Side-chain replacements in an antibody against a HicA family toxin

The surface covered by this antibody Fv lies on a bacterial HicA family toxin from a type II toxin-antitoxin system. It spans a C-terminal helix, basic at one end and acidic at the other, part of an N-terminal helix, and neighbouring strands bearing histidines and arginines.

Target sequence: MGKVERHELWMRLANRPNSVRLEELDQLLRLFGWELHNVRGSHHHYRRGAARLSIPLHRPTLKAVYVRRALAVMQEQIDDA

Starting antibody: VH: QVQLQESGPGLVAPSQSLSITCTVSGFSLSNRVMNWVRQPPGKGLEWLGMIDFKGDTDYNSALKSRLSISKDNSKSQVFLKMNSLHTDDTARYYCARTRYEALEYWGQGTTLTVSS VL: DIVLTQSPASLSASVGETVTITCRASGNVFGYLAWYQQKQGKSPQLLVYYADNLADGVPSRFSGSGSGTQYSLKINSLQPDDFGSYYCQHYFEPEYTFGGGTKLEIK

Predicted structure:
């Protein structure tokens, strides 16, 4: 899994934030070094060092606002690298 | 370095509209989430809304019908527009940039007075 | 809609003292809580994010703690420059709300 692959997936999800499944976002988060820390209710809590994200599960797809939050935080990782 | 500078009209009559501009430097606006926060004189902070890297917005629900946040990435500017001003909208208005979802960088703010 | 209640609303303390300010949330915010300092006539400045992580350049005498609905900011060995107002803010889910603030004054 290279930097090109994670960038392509990031772009793909950014183009359709209202049609993203949890499994797709989880895959992208893992490519950016995030780990699922725990699940409380519908909320999937991810960590990467000191950084944290909470993703509420909605079916069949996640609410776009939470997808956009995650994408924005991953964009910060690219800028800081 | 990162800088944020708000500018606005200062004084506006009730029922008029407000436009405040936040000019940024030291980072790309296309890669960051920007927020607006206001503070009435002698009172606490009130979150107004945000605009993400794609230009999608979220707003304070009590004010949503009167607020619009937009940006121009090429000019490094974020805009706050507010319609139907009341004297209660008198406040200092701040733009702020997120990092780790918290508001890490703040402008100096600009004061709006709404007075008949 | 999550409401944050700060206590105390105001506090008098002397240089060198240790103080604690609390922030109670009406619902679980899972550690997505920040603290800001605002000195008289100045913009707010971030002190703590994710409940217990210090922002860059913040002295180690500041510390954040808490989980669930209960959070605290502790300031050890107060300095003259620490007097001002302190705000908590959650960012667990939109809307992002602030606490009412705590004014820290010199005794």
């Amino acid at each position: 899994m290279g930097k090109v692959e994670r960038h392509e997936l990031w772009m793909r999800l950014a183009n359709r934030p209202n049609s993203v499944r949890l499994e797709e976002l989880d895959q992208l988060l893992r490519l950016f070094g995030w780990e699922l820390h725990n699940v409380r209710g519908s909320h999937h809590h991810y960590r990467r060092g000191a950084a944290r994200l909470s993703i509420p599960l909605h079916r069949p797809t996640l609410k776009a606002v939470y997808v956009r939050r995650a994408l924005a935080v991953m964009q910060e990782q690219i800028d800081d690298a | 370095q990162v800088q944020l500078q708000e500018s606005g009209p200062g004084l506006v009559a009730p029922s008029q509209s407000l436009s405040i501009t936040c000019t940024v430097s030291g980072f790309s606006l296309s890669n960051r989430v920007m927020n607006w926060v206001r503070q009435p004189p002698g009172k606490g902070l009130e979150w107004l809304g945000m605009i993400d890297f794609k230009g999608d917005t979220d707003y304070n629900s009590a004010l949503k019908s009167r607020l619009s946040i937009s940006k121009d990435n090429s000019k490094s500017q974020v805009f706050l527009k507010m319609n139907s001003l009341h004297t209660d909208d008198t406040a200092r208005y701040y733009c702020a940039r997120t990092r780790y979802e918290a508001l890490e960088y703040w402008g100096q703010g600009t004061t709006l007075t709404v007075s008949s | 809609d999550i409401v944050l209640t700060q206590s105390p609303a105001s506090l008098s303390a002397s240089v060198g003292e240790t103080v604690t300010i609390t922030c109670r949330a009406s619902g679980n915010v899972f550690g997505y809580l920040a603290w800001y300092q605002q000195k008289q006539g100045k913009s707010p400045q971030l002190l703590v994010y994710y409940a217990d992580n210090l922002a860059d350049g913040v002295p180690s005498r500041f510390s954040g703690s808490g989980s669930g609905t209960q959070y605290s900011l502790k300031i050890n060995s107060l300095q003259p420059d620490d007097f001002g107002s302190y705000y908590c803010q959650h960012y667990f889910e939109p809307e992002y709300t602030f606490g009412g603030g705590t004014k820290l004054e010199i005794k």

All structures, and every rise or fall in binding, were computed rather than measured. Heavy- and light-chain residues carry the prefixes H: and L:, while target residues have none. Numbering runs sequentially along each chain and follows no antibody scheme. Each trial was compared with the reference, the best design up to that point.

The first trial, H:Asn31Arg, replaced a CDR-H1 residue that rested against Gln75. Computed binding went up, and the variant became the reference. The arginine kept that contact and added a salt bridge to Asp79, so a long, positive side chain probably suited the acidic end of the helix.

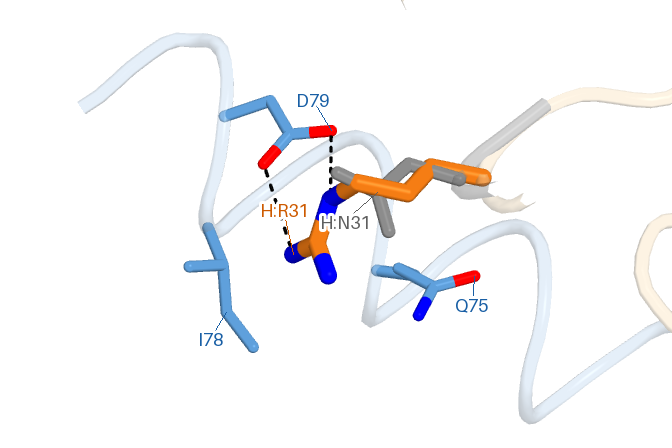
H:Asn31Arg beside Gln75, Ile78 and Asp79, with the old side chain gray, the new one orange and target residues blue. Each close-up shows one of several predicted models, with close polar atoms joined by dashes; the discussion ignores those that don't recur across predictions.

In CDR-H3, H:Tyr100Gly removed the ring from a residue whose backbone hydrogen-bonded to Glu76. The replacement was predicted to be harmless, but like all neutral changes it was not carried forward. Glycine preserved the bond, which needs no side chain.

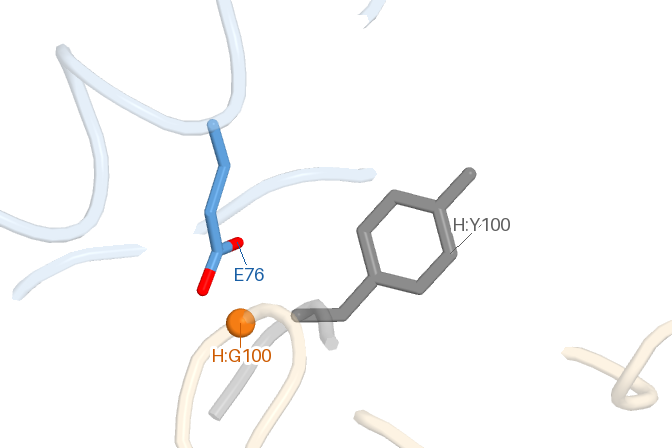
H:Tyr100Gly beside Glu76.

Next door, H:Arg99 lay against Glu76 and formed a salt bridge with Asp80. H:Arg99Lys scored about level with the reference. Lysine only grazed those two residues, suggesting that a nearby positive charge sufficed or that the bridge contributed little.

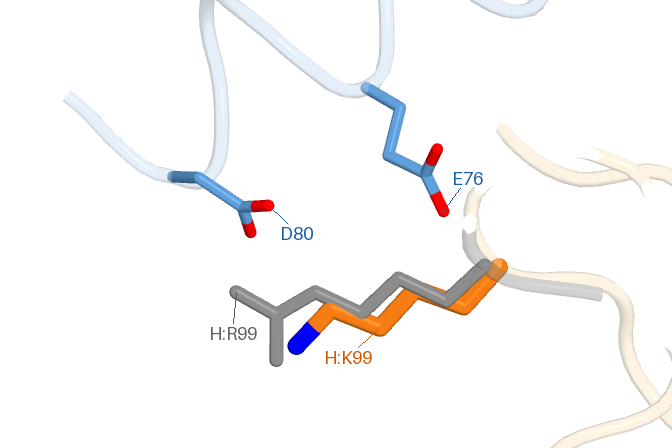
H:Arg99Lys with Glu76 and Asp80.

L:Tyr50Asp altered a CDR-L2 residue that covered Ala50, Ala51 and Arg52 and made two hydrogen bonds with the last. Computed binding went down. Aspartate still touched Arg52 but lost both alanines and the bond to the target backbone, while L:Asn53 gained a bond to Ala50. A complementary charge apparently could not substitute for the tyrosine.

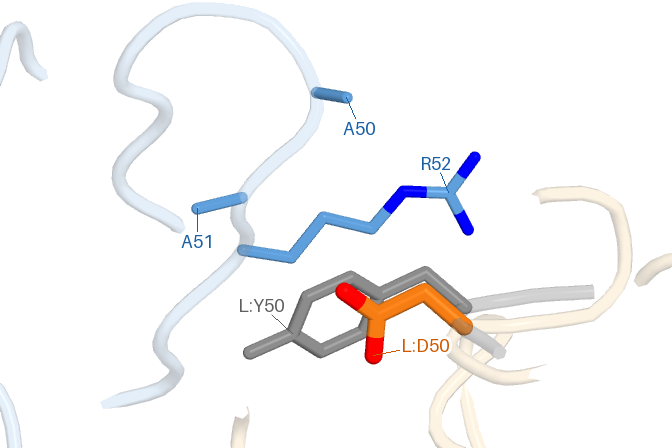
L:Tyr50Asp with Ala50, Ala51 and Arg52.

In CDR-L3, L:Phe92 leaned on His43 and Ser54, and its backbone hydrogen-bonded to Arg69. L:Phe92Leu left computed binding essentially unchanged. Leucine retained only the backbone bond, so the ring contacts seemed dispensable with another hydrophobic side chain in place.

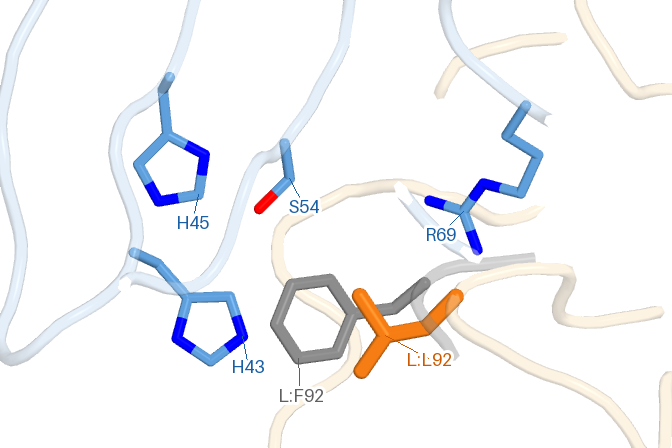
L:Phe92Leu with His43, His45, Ser54 and Arg69.

L:Phe30Trp enlarged a CDR-L1 ring that sat against Arg40 and His45. The variant scored alongside the reference. Tryptophan met the same two residues, and its extra surface found no new partner.

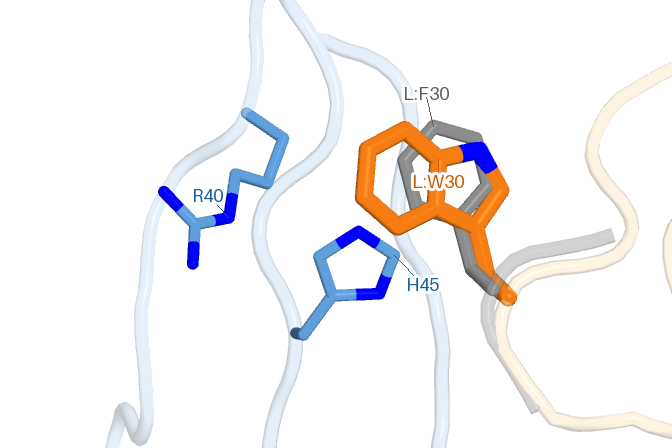
L:Phe30Trp beside Arg40 and His45.

L:Phe30Val instead put a small, branched side chain in place of the ring touching Arg40 and His45. This too was predicted to be harmless. Valine merely brushed His45 and Ser54, which suggested that the ring contributed little in this reference.

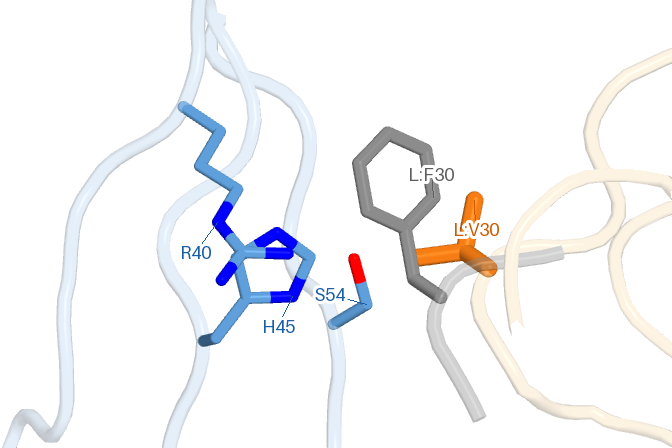
L:Phe30Val with Arg40, His45 and Ser54.

H:Asp58Glu added one methylene group to a CDR-H2 residue that scarcely reached Val65. Computed binding rose sharply, and the replacement joined H:Arg31 in the new reference. Glutamate settled against Val65, plausibly because its longer stem offered more nonpolar surface at the same charge. Elsewhere, H:Tyr100 gained contacts with Val73, Glu76 and Asp80, while others were lost, including a salt bridge from L:Asp52 to Arg52. The gain may therefore have reflected a wider adjustment of the interface.

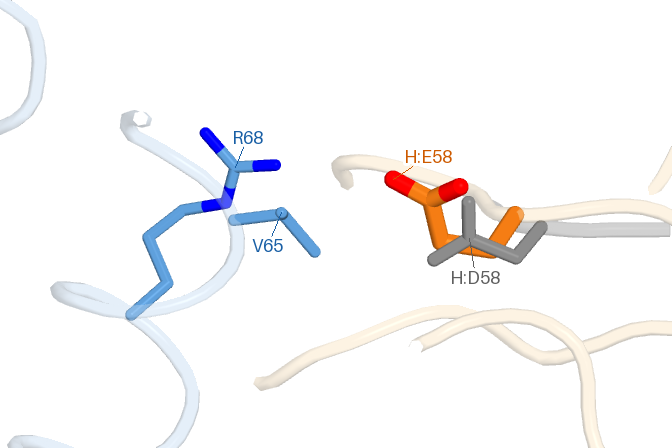
H:Asp58Glu beside Val65 and Arg68.

L:Tyr96Asp placed an acid in CDR-L3 where tyrosine had lightly touched Arg69. It scored below the reference. Aspartate found no stable partner on the target, and H:Tyr100 lost its recent contacts. This position usually lies where the two chains meet, so the tyrosine may have supported the neighbouring loops.

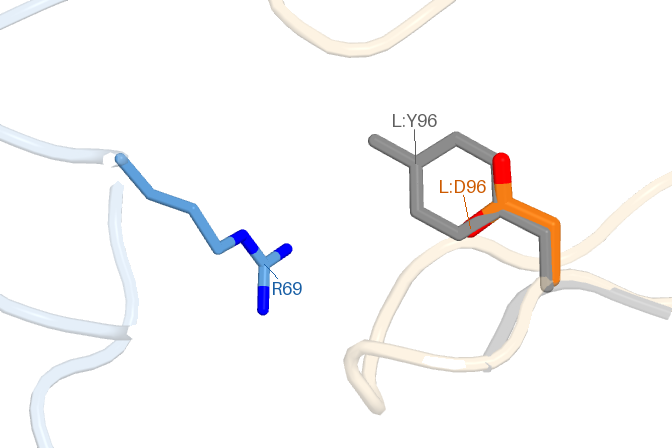
L:Tyr96Asp near Arg69.

L:Tyr32 in CDR-L1 lay across His45, Arg52, Leu53 and Ser54, hydrogen-bonding to His45 and the backbone of the last two. L:Tyr32Gly was predicted to be harmful. Glycine made no lasting target contact, and new contacts from L:Phe30 and L:Asp52 evidently did not make up for a side chain that both covered the strands and bonded to them.

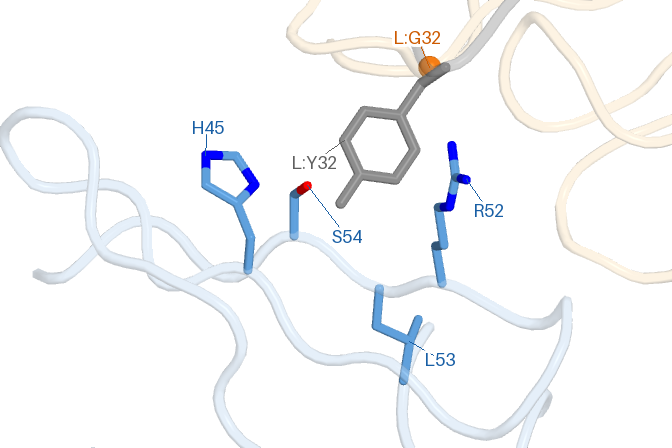
L:Tyr32Gly with His45, Arg52, Leu53 and Ser54.

H:Tyr100Ser shortened a residue that now touched Val73 and Glu76 and hydrogen-bonded to Asp80. Computed binding held steady. Serine, like glycine earlier, kept just the backbone bond to Glu76. The extra tyrosine contacts were thus unlikely to be the main benefit of H:Asp58Glu.

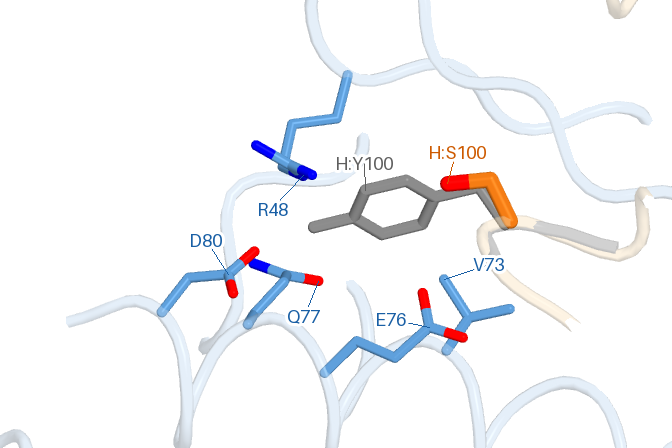
H:Tyr100Ser with Arg48, Val73, Glu76, Gln77 and Asp80.

H:Asp56Gly removed a CDR-H2 side chain that lay against Arg68 in a salt bridge. The variant scored about the same as the reference. Glycine hardly touched Arg68, and H:Lys54 lost its bond to the Ala14 backbone. H:Asp52 also paired with Arg68, perhaps making a second acid redundant.

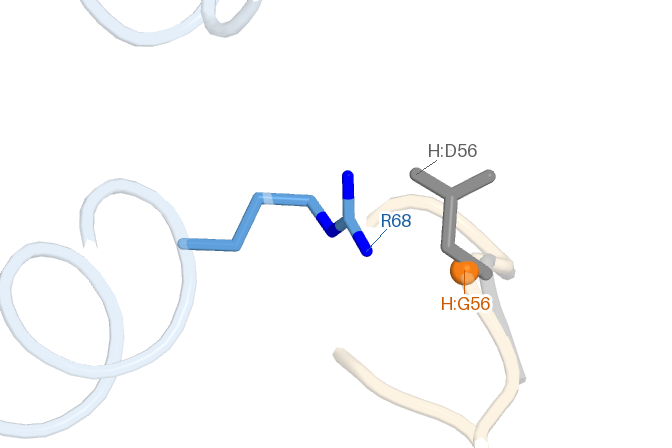
H:Asp56Gly beside Arg68.

L:Phe92Asn exchanged the ring resting on His43 and Ser54 for a small amide. Computed binding fell steeply. Asparagine kept the backbone bond to Arg69 just as leucine had, so direct contacts did not explain the difference. The site probably favored hydrophobic bulk, although leucine had been tested in an earlier reference.

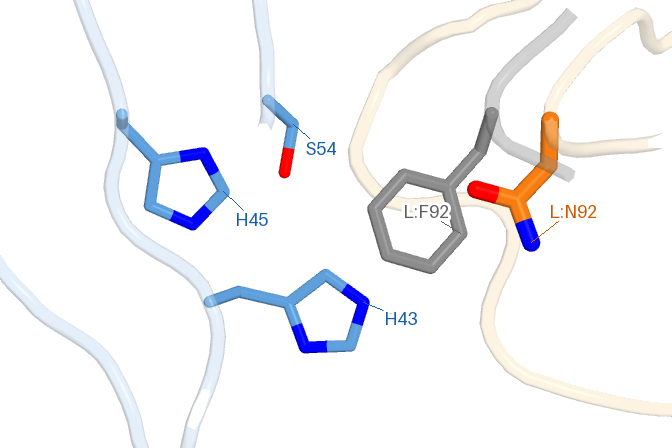
L:Phe92Asn with His43, His45 and Ser54.

In CDR-L2, L:Asn53Ile replaced a polar residue at the fringe of Ala50. The result scored below the reference. Isoleucine pressed more closely on Ala50, but L:Tyr49 lost contact with that residue, and packing was also lost between L:Tyr32 and His45 and between L:Pro94 and Tyr66. One local gain seemed to have unsettled several other contacts.

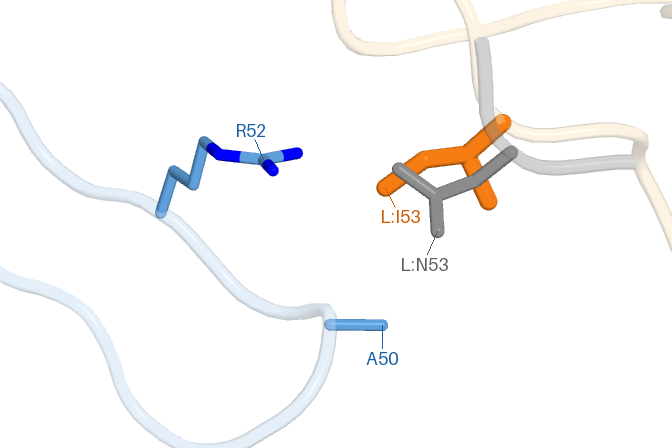
L:Asn53Ile near Ala50 and Arg52.

H:Glu101Arg reversed the charge of a CDR-H3 residue that formed a salt bridge with Arg69. It was predicted to be very harmful. The arginine touched Val73 and Arg69, bringing two positive charges together, and H:Tyr100 lost contacts. Turning attraction into repulsion was the likely cause.

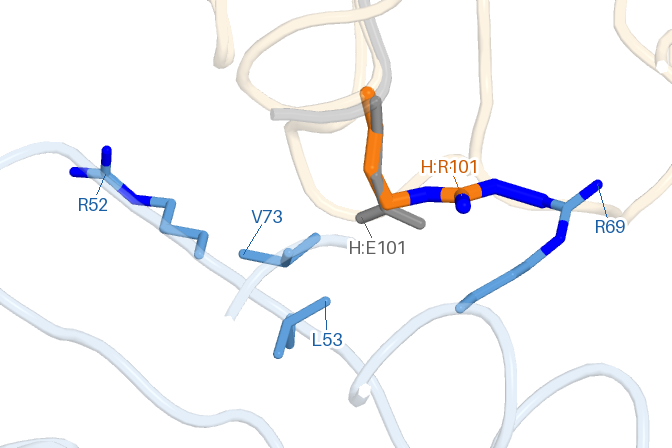
H:Glu101Arg with Arg52, Leu53, Arg69 and Val73.

L:Tyr32Arg put a long, charged side chain where tyrosine spanned His45 and Arg52 through Ser54. Computed binding dropped. Of those partners, arginine held only Ser54, and its charge came close to Arg69. Together with the glycine result, this pointed to a need for the flat ring and hydrogen bonding of tyrosine.

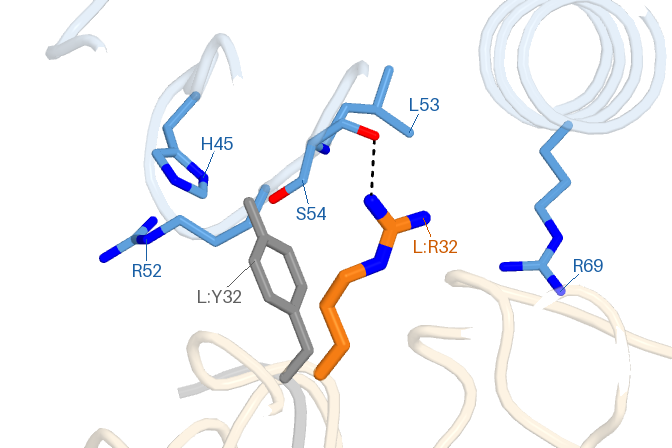
L:Tyr32Arg with His45, Arg52, Leu53, Ser54 and Arg69.

L:Tyr50Phe removed only the hydroxyl from a residue that, in this reference, simply rested on Arg52. The replacement was predicted to be harmful. Phenylalanine touched both Ala51 and Arg52, so its own contacts offered no explanation. Some packing was lost elsewhere, including that of L:Tyr32 on His45, and the hydroxyl may have helped to position the light chain.

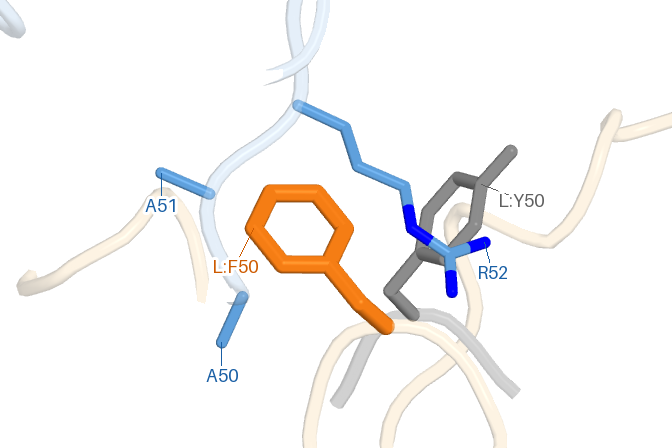
L:Tyr50Phe with Ala50, Ala51 and Arg52.

L:Phe30Trp was then tried with H:Glu58 present, again replacing the ring against Arg40 and His45. This time it scored far below the reference. Tryptophan kept both partners, but L:Tyr32 lost its hydrogen bond to His45, and H:Tyr100 lost contacts with Glu76 and Asp80. Possibly the adjusted interface had less room for the larger ring. A replacement tolerated in one background need not be tolerated in another.

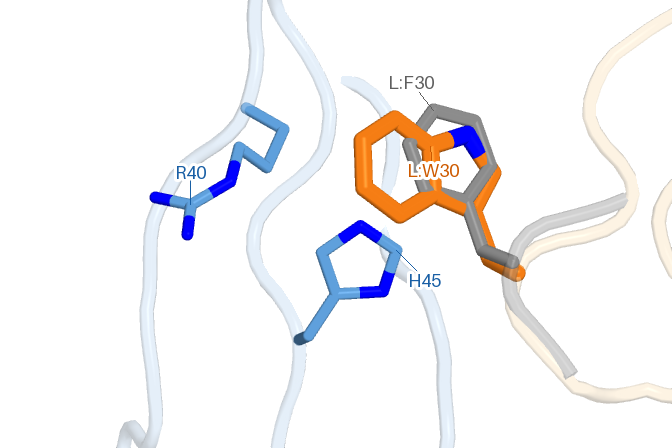
L:Phe30Trp with Arg40 and His45.

The best design overall carried H:Asn31Arg and H:Asp58Glu. Its computed binding was far above that of the starting antibody, and its interface was predicted with confidence.

Final antibody: VH: QVQLQESGPGLVAPSQSLSITCTVSGFSLSRRVMNWVRQPPGKGLEWLGMIDFKGDTEYNSALKSRLSISKDNSKSQVFLKMNSLHTDDTARYYCARTRYEALEYWGQGTTLTVSS VL: DIVLTQSPASLSASVGETVTITCRASGNVFGYLAWYQQKQGKSPQLLVYYADNLADGVPSRFSGSGSGTQYSLKINSLQPDDFGSYYCQHYFEPEYTFGGGTKLEIK

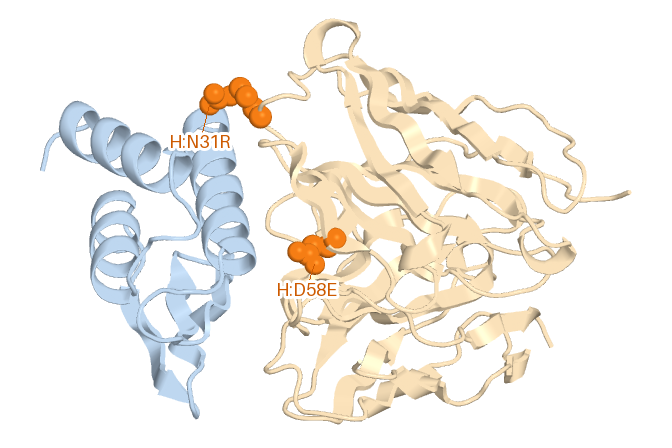
The whole final complex, with the target pale blue, the antibody pale orange, and H:Arg31 and H:Glu58 as orange spheres.

Along the C-terminal helix, the predictions favored complementary charge and sufficient reach: arginine at H:31 facing Asp79, glutamate at H:101 facing Arg69, and glutamate at H:58 extending to Val65. Over the strands they favored tyrosines at L:32 and L:50 and a hydrophobic residue at L:92, with L:Tyr96 as a probable support. H:56, H:99 and H:100 tolerated smaller side chains despite the contacts they gave up.

The predictions disfavored positive charge near Arg69, small polar residues at L:50, L:92 or L:96, isoleucine at L:53 and, once H:Glu58 was present, tryptophan at L:30. In these models the target was best matched by charged heavy-chain loops along its helix and closely fitted light-chain aromatics across its strands.